Designing a minibinder against an Rrf2 family transcriptional regulator

The target was an Rrf2 family transcriptional regulator from unclassified Candidatus Rokubacteria, possibly a single domain of it.

Target sequence: MQLTREGDYAVRVMVELAGAPRAIVPGRVIQQRQAIPPAHLAKVVQALRRAGLVRTWRGAGGGVTLALAPAEITLRRVIAAVEGPLYLNRCLIGPGVCPRDRICPVYPVWRRVEALLFGELDGVTMADLAQGGCAIDQAPRPGPRLGSRGTEPVEPGRC

Starting binder sequence: GPPDDEASFAAAVAFLVEYSARVERAGKDDFRPLAETLRERKRRYPGSWMALFAEVLLIRLRKRAQ

Predicted starting complex, target first:
Amino acid sequence: MQLTREGDYAVRVMVELAGAPRAIVPGRVIQQRQAIPPAHLAKVVQALRRAGLVRTWRGAGGGVTLALAPAEITLRRVIAAVEGPLYLNRCLIGPGVCPRDRICPVYPVWRRVEALLFGELDGVTMADLAQGGCAIDQAPRPGPRLGSRGTEPVEPGRC
Amino acid sequence: GPPDDEASFAAAVAFLVEYSARVERAGKDDFRPLAETLRERKRRYPGSWMALFAEVLLIRLRKRAQ
């Protein structure tokens, strides 16, 4: 199953806000910069507000701002705000949801994999995403070549 | 969710588990090839769990390269 459209939009909203963490960003600016349709933006912002990740401001000069420092907002929190609680398998939603969770030989494997997944999602913050993950794959082009340095091609790219 | 070879949630989780270990073990010569693999997976499956997990691993790889 693919990540829902709202989950994708939520990450885009939070990355936009993390780039200006003390600013109130008008909804129109978020919509235009992140290519988010107005109806989806309203729904996503409401979910993020309910989760305590953003605040909203009415009127002229209004918009959206982060409620927490970008480094305090994990990717898992953002996804969960719009997708609800994440789980790999129905058996992992909670005790007793799967009638066989106590006797199932694969249940411990699912719990292990879920812990790894959540560890990775908890290890990435909005500060990380706002700074871009491209430093490794975006080597600056070497300066004018002198012929002795560049033994490997440098990939141009964007963040 | 229903199984699928590369775009399914199960495939994305398997990818994350395998490549999490590769990123953790990566030495200097591994960083660029790993980053290229992760970028390709991100590009191939936009808006999917695979793309999200590839981005997560790219960030972790960047942190390790520093």

All structures and changes in binding described here came from computer prediction, and none was measured in an experiment.

The first variant changed the binder's Leu52 to Glu and Leu61 to Arg, and it scored far below the starting design. Leu52 had packed against the target's Leu75 and Ile79, and Leu61, also in the binder's fourth helix, against the target's Ile136. With the edits, the binder could not be placed reliably. Burying a charge among hydrocarbon side chains is costly, so either edit could have been responsible.

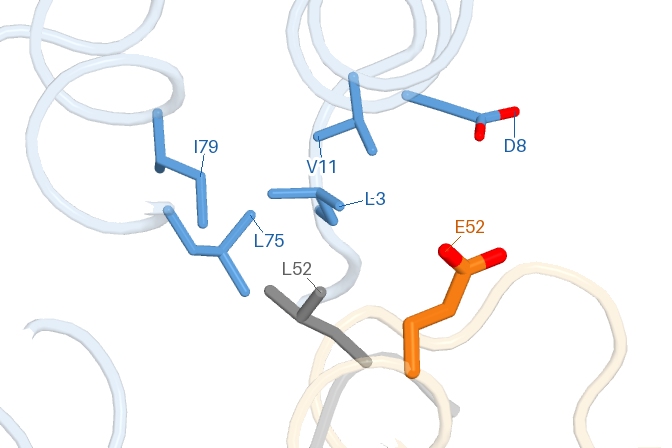
Leu52 to Glu, laid onto the earlier pose near Val11, Leu75 and Ile79, with the old side chain gray, the new one orange and target residues blue. Throughout, dashed lines are the polar contacts of just the one model drawn; the text goes by what most predictions agree on, which may be fewer bonds.

Pro3 to Ser with Ile59 to Val was superior to the starting design by the score and became the running best. Position 3 had no lasting contact with the target in either form. In the fourth helix, Ile59 had rested on the target's Asp128 and Leu129, whereas Val59 rested on Val124 and Asp128. The binder's Trp49 also gained packing on the target's Met1. The smaller valine may have seated the helix better, though neither edit was tested alone.

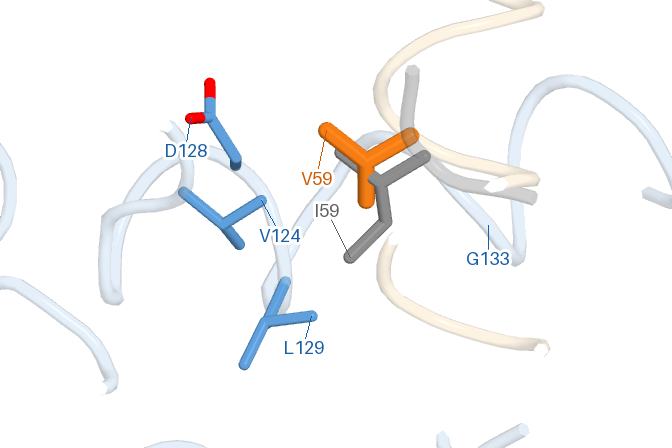
Ile59 to Val beside the target's Val124, Asp128, Leu129 and Gly133.

With Val56 to Ala and Leu61 to Ser, predicted binding was much weaker, and no dependable pose emerged. Val56 had packed on the target's Glu120 and Val124, while Leu61 now only grazed its Ile136. Both edits removed nonpolar bulk from the fourth helix, which may have cost interface packing, support for the binder's own fold, or both.

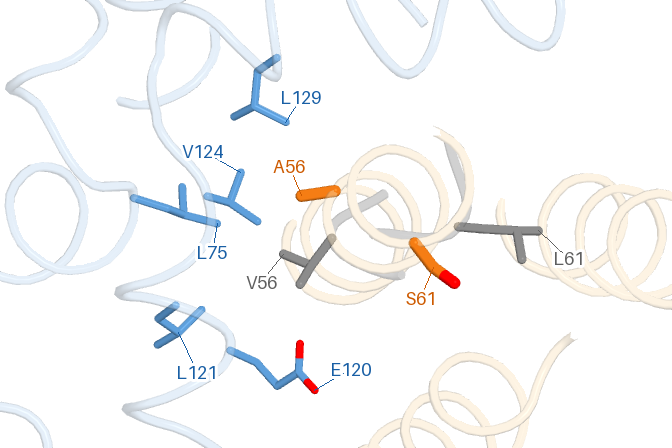
Val56 to Ala and Leu61 to Ser, laid onto the earlier pose near the target's Glu120, Leu121 and Val124.

Asp4 to Asn and Glu6 to Pro, in the first helix, left the score about level with the running best. Neither residue at position 4 held a steady contact, and Pro6 gave up only a faint touch on the target's Gln2. The pose shifted, and the binder's Trp49 gained a hydrogen bond to the backbone of the target's Met1, with no net benefit. The edits were not kept.

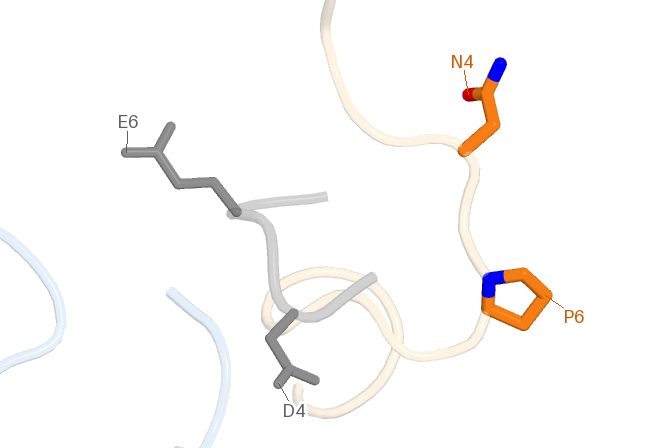
Glu6 to Pro and Asp4 to Asn, with the old binder laid onto the new pose and no target residue near enough to draw.

Changing Asp5 to Asn and Phe9 to Tyr also made little difference to predicted binding, and the running best stood. Position 5 made no regular contact. In the second helix, Tyr9 preserved the ring's packing on the target's Met1 and Leu88 and added a hydrogen bond to the backbone of its Tyr87. Such a bond may merely replace one to water, which could explain the lack of gain.

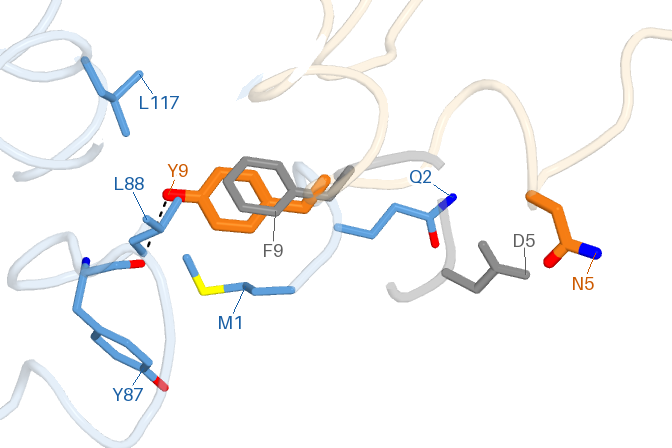
Phe9 to Tyr and Asp5 to Asn near the target's Met1, Gln2, Tyr87 and Leu88.

Phe9 to Leu alone was predicted to destabilize the complex and was dropped. Leucine still packed on the target's Leu88 but no longer on its Met1. In this background, the larger ring apparently bridged the two better.

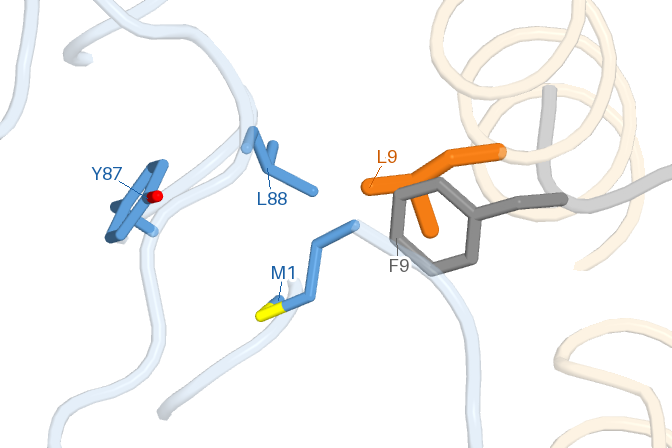
Phe9 to Leu beside the target's Met1, Tyr87 and Leu88.

A variant combining Phe9 to Ile, Gly47 to Met and Trp49 to Val was far inferior by the score, and its position on the target was uncertain. Phe9 had covered the target's Met1 and Leu88, and the loop residue Gly47 had brushed its Leu3 and Asp8. Trp49, in the fourth helix, had spanned the target's Met1, Leu3 and Ile79. Losing both aromatic rings plausibly stripped away much of the packing, although replacing a flexible glycine could also have strained the loop.

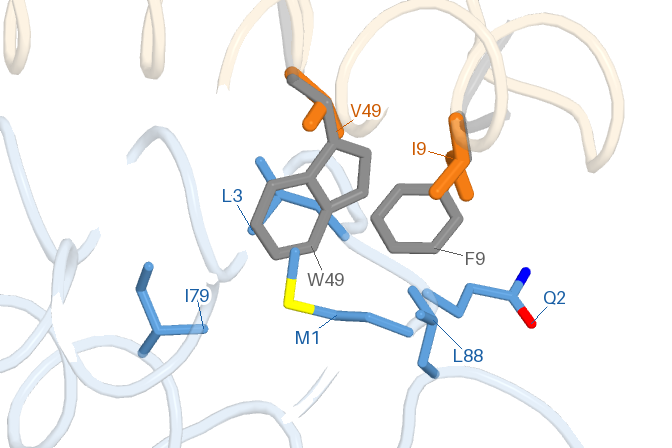
Trp49 to Val and Phe9 to Ile near the target's Met1, Leu3, Ile79 and Leu88.

The modelled interaction got stronger with Asp30 to Glu and Arg60 to Lys, and both were carried forward. Position 30, in the third helix, did not engage the target. Arg60 had both packed against and formed a salt bridge with the target's Glu120, and Lys60 kept just the salt bridge. The positive charge still met its acidic partner, but the contacts did not explain the gain.

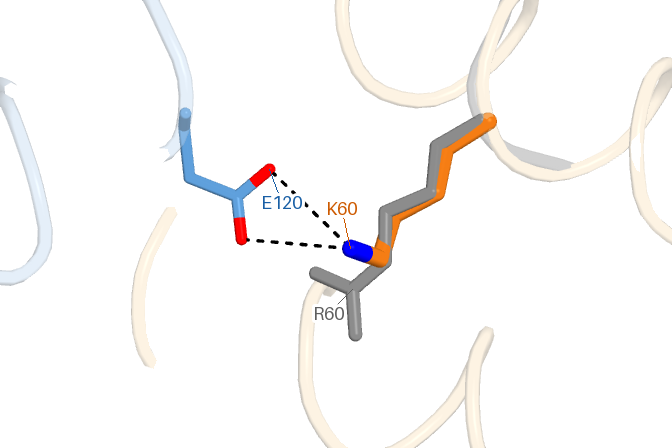
Arg60 to Lys beside the target's Glu120.

Asp5 to Asn, Phe9 to Ala and Val59 to Met together made predicted binding far weaker, leaving no trustworthy pose. Asn5 had appeared earlier without evident harm, so the other edits were likelier causes. Alanine lacked the reach of Phe9 toward the target's Met1 and Leu88, and the long methionine may have crowded the spot where Val59 met the target's Val124 and Asp128.

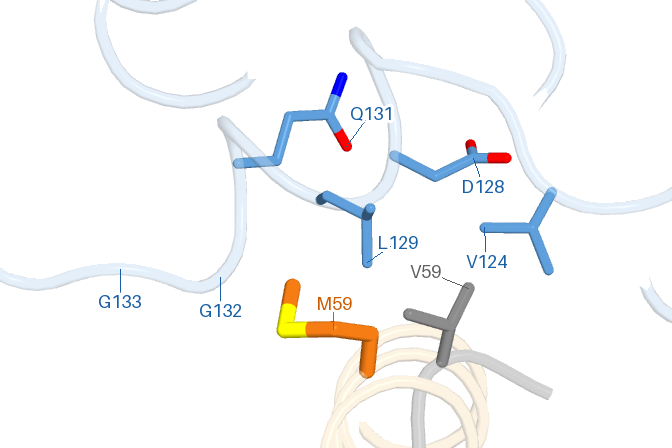
Val59 to Met among the target's Val124, Asp128, Leu129 and Gly132.

Asp5 to Phe with Leu58 to Asp scored below the running best and was not retained. Phe5 made new packing on the target's Met1 and Gln2, while Asp58 lost the leucine's light touch on the target's Asp137. Aspartate is a poor helix former and here brought negative charge toward an acidic residue, which may have outweighed the added packing.

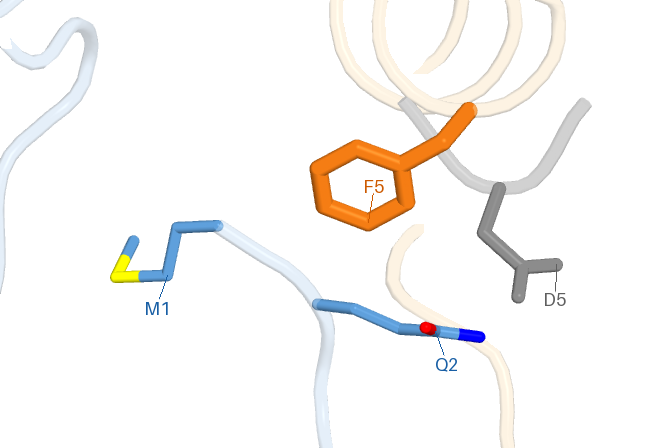
Asp5 to Phe beside the target's Met1 and Gln2.

Three edits in the second helix, Phe9 to Leu, Ala10 to Glu and Val17 to Leu, were predicted to stabilize the complex and gave a new running best. This time Leu9 packed on both the target's Met1 and Leu88, and its backbone hydrogen-bonded to that of Met1. Glu10 lightly touched Met1, which alanine had not. Leu17 packed on the target's Leu116, where valine had only skimmed Val113 and Leu116. The backbone of the binder's Asp4 also bonded to the target's Gln2, and the binder's Leu52 gained the target's Val11. Since Leu9 alone had lowered the score, its value seemed to depend on the surrounding residues.

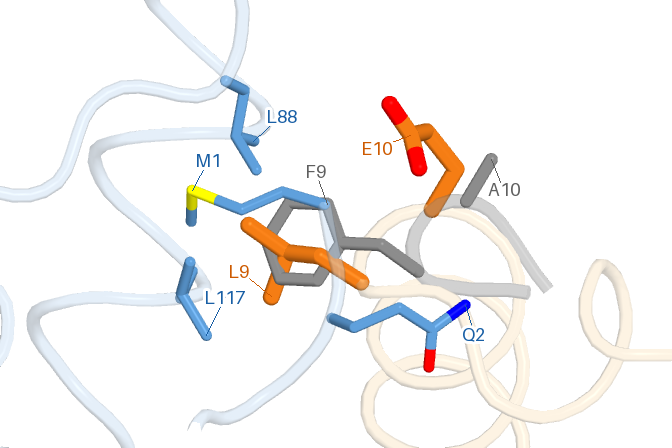
Phe9 to Leu and Ala10 to Glu near the target's Met1, Gln2, Leu88 and Leu117.

Val23 to Ile scored above the running best and replaced it. Neither side chain at this second-helix position had a steady contact with the target, so the contacts offered no explanation. An indirect effect on the binder's fold was one possibility.

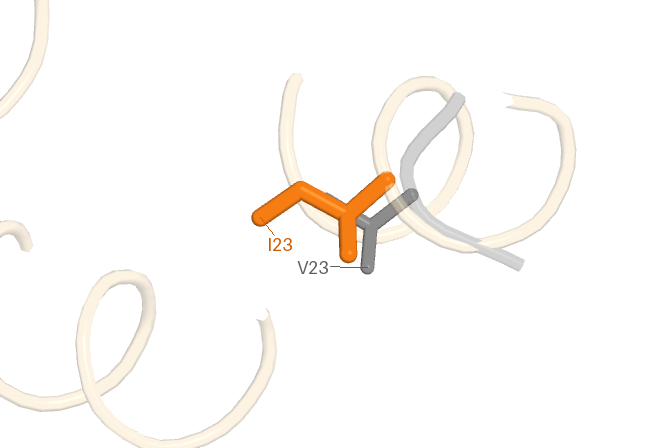
Val23 to Ile, with no target residue close enough to be drawn.

Glu55 to Asp, in the fourth helix, left the modelled interaction essentially unchanged and was not adopted. Glu55 had sat near the like-charged Asp137 of the target, whereas the shorter Asp55 only brushed its Leu129. Any relief from repulsion may have been offset by the loss of hydrogen bonds from the binder's Glu10 to the target's Met1 backbone and from the binder's Arg62 to the target's Gln131.

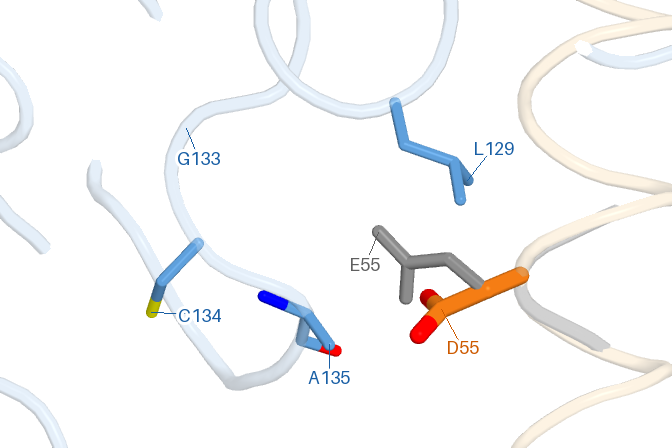
Glu55 to Asp near the target's Leu129, Gly133, Cys134 and Ala135.

Ser20 to Arg with Ser48 to Thr was inferior by the score and was set aside. In the second helix, Arg20 traded serine's hydrogen bond to the target's Glu120 for packing and a salt bridge, a seemingly good chemical match. However, the loop residue Thr48 lost serine's slight contact with the target's Leu3. The hydrogen bonds linking the binder's Asp4, Leu9 and Glu10 to the target's Met1 and Gln2 also disappeared.

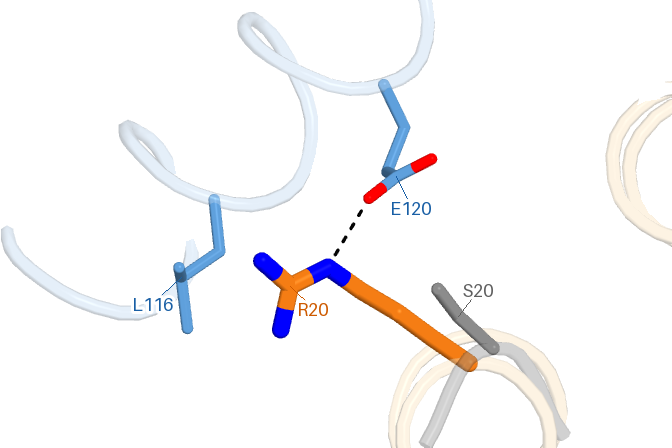
Ser20 to Arg beside the target's Leu116 and Glu120.

Pairing Ser48 to Thr with Ala54 to Val gave weaker predicted binding, so the running best remained. Position 54, in the fourth helix, had no steady target contact in either form. Thr48 again lost the target's Leu3, and the same hydrogen bonds to its Met1 and Gln2 vanished. The repetition suggested that the branched threonine disturbed this region, although it was never tested alone.

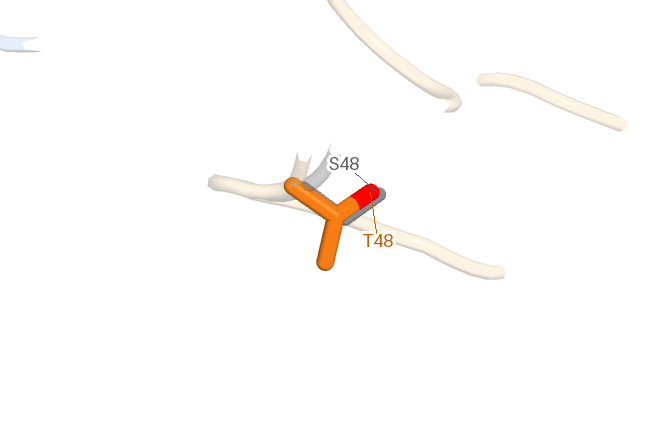
Ser48 to Thr, with the old binder laid onto the new pose and no target residue within drawing range.

Val13 to Ala scored about the same as the running best and was not kept. Valine, in the second helix, had packed on the target's Leu88 and Leu117, and alanine retained only Leu117. The Leu88 contact appeared dispensable here, perhaps because the binder's Leu9 also covered that residue.

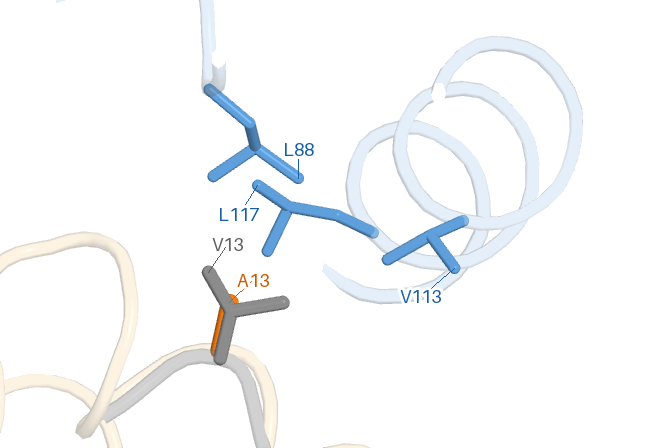
Val13 to Ala near the target's Leu88, Val113 and Leu117.

The best design overall was the Val23 to Ile variant, which also carried Pro3 to Ser, Phe9 to Leu, Ala10 to Glu, Val17 to Leu, Asp30 to Glu, Ile59 to Val and Arg60 to Lys. It scored far above the starting design, and its interface was predicted with confidence.

Final binder sequence: GPSDDEASLEAAVAFLLEYSARIERAGKDEFRPLAETLRERKRRYPGSWMALFAEVLLVKLRKRAQ

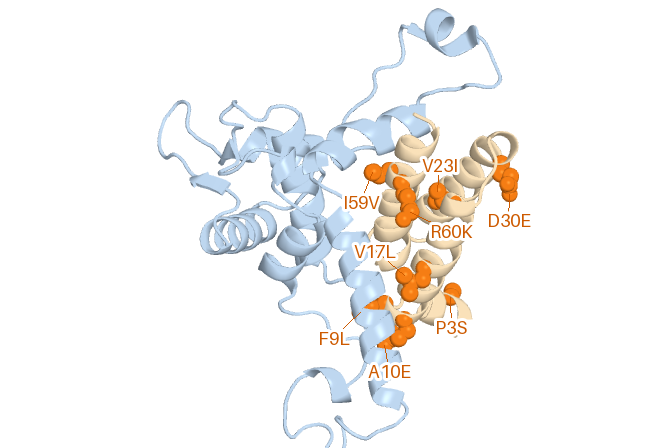
The whole final complex, with the target pale blue, the binder pale orange and side chains that differ from the start as orange spheres.

The predictions favored a nonpolar interface built from the binder's second and fourth helices. The large ring of Trp49 covered the target's first three residues, Ile79 and Leu86, while Leu52 met the target's Val11, Leu75 and Ile79. Phe53 lay on the target's Leu117 and Leu121, Val56 on Val124, Leu17 on Leu116, and a compact Val59 on Asp128. Position 9 suited an aromatic ring, or leucine when accompanied by Glu10 and Leu17, whereas position 13 tolerated alanine.

Around this core, the favored design answered the target's acidic residues with positive or polar side chains: Lys60 and Ser20 for Glu120, Lys63 for Asp128, and Arg39 and Lys42 for Asp137. It also hydrogen-bonded to the target's Met1 and Gln2. The predictions disfavored variants with charge at binder positions 52 and 61, much smaller side chains at 9, 49, 56 or 61, methionine at 47 or 59, aspartate at 58, or threonine at 48. Each of those warnings came from combined edits, so none established the effect of a single residue.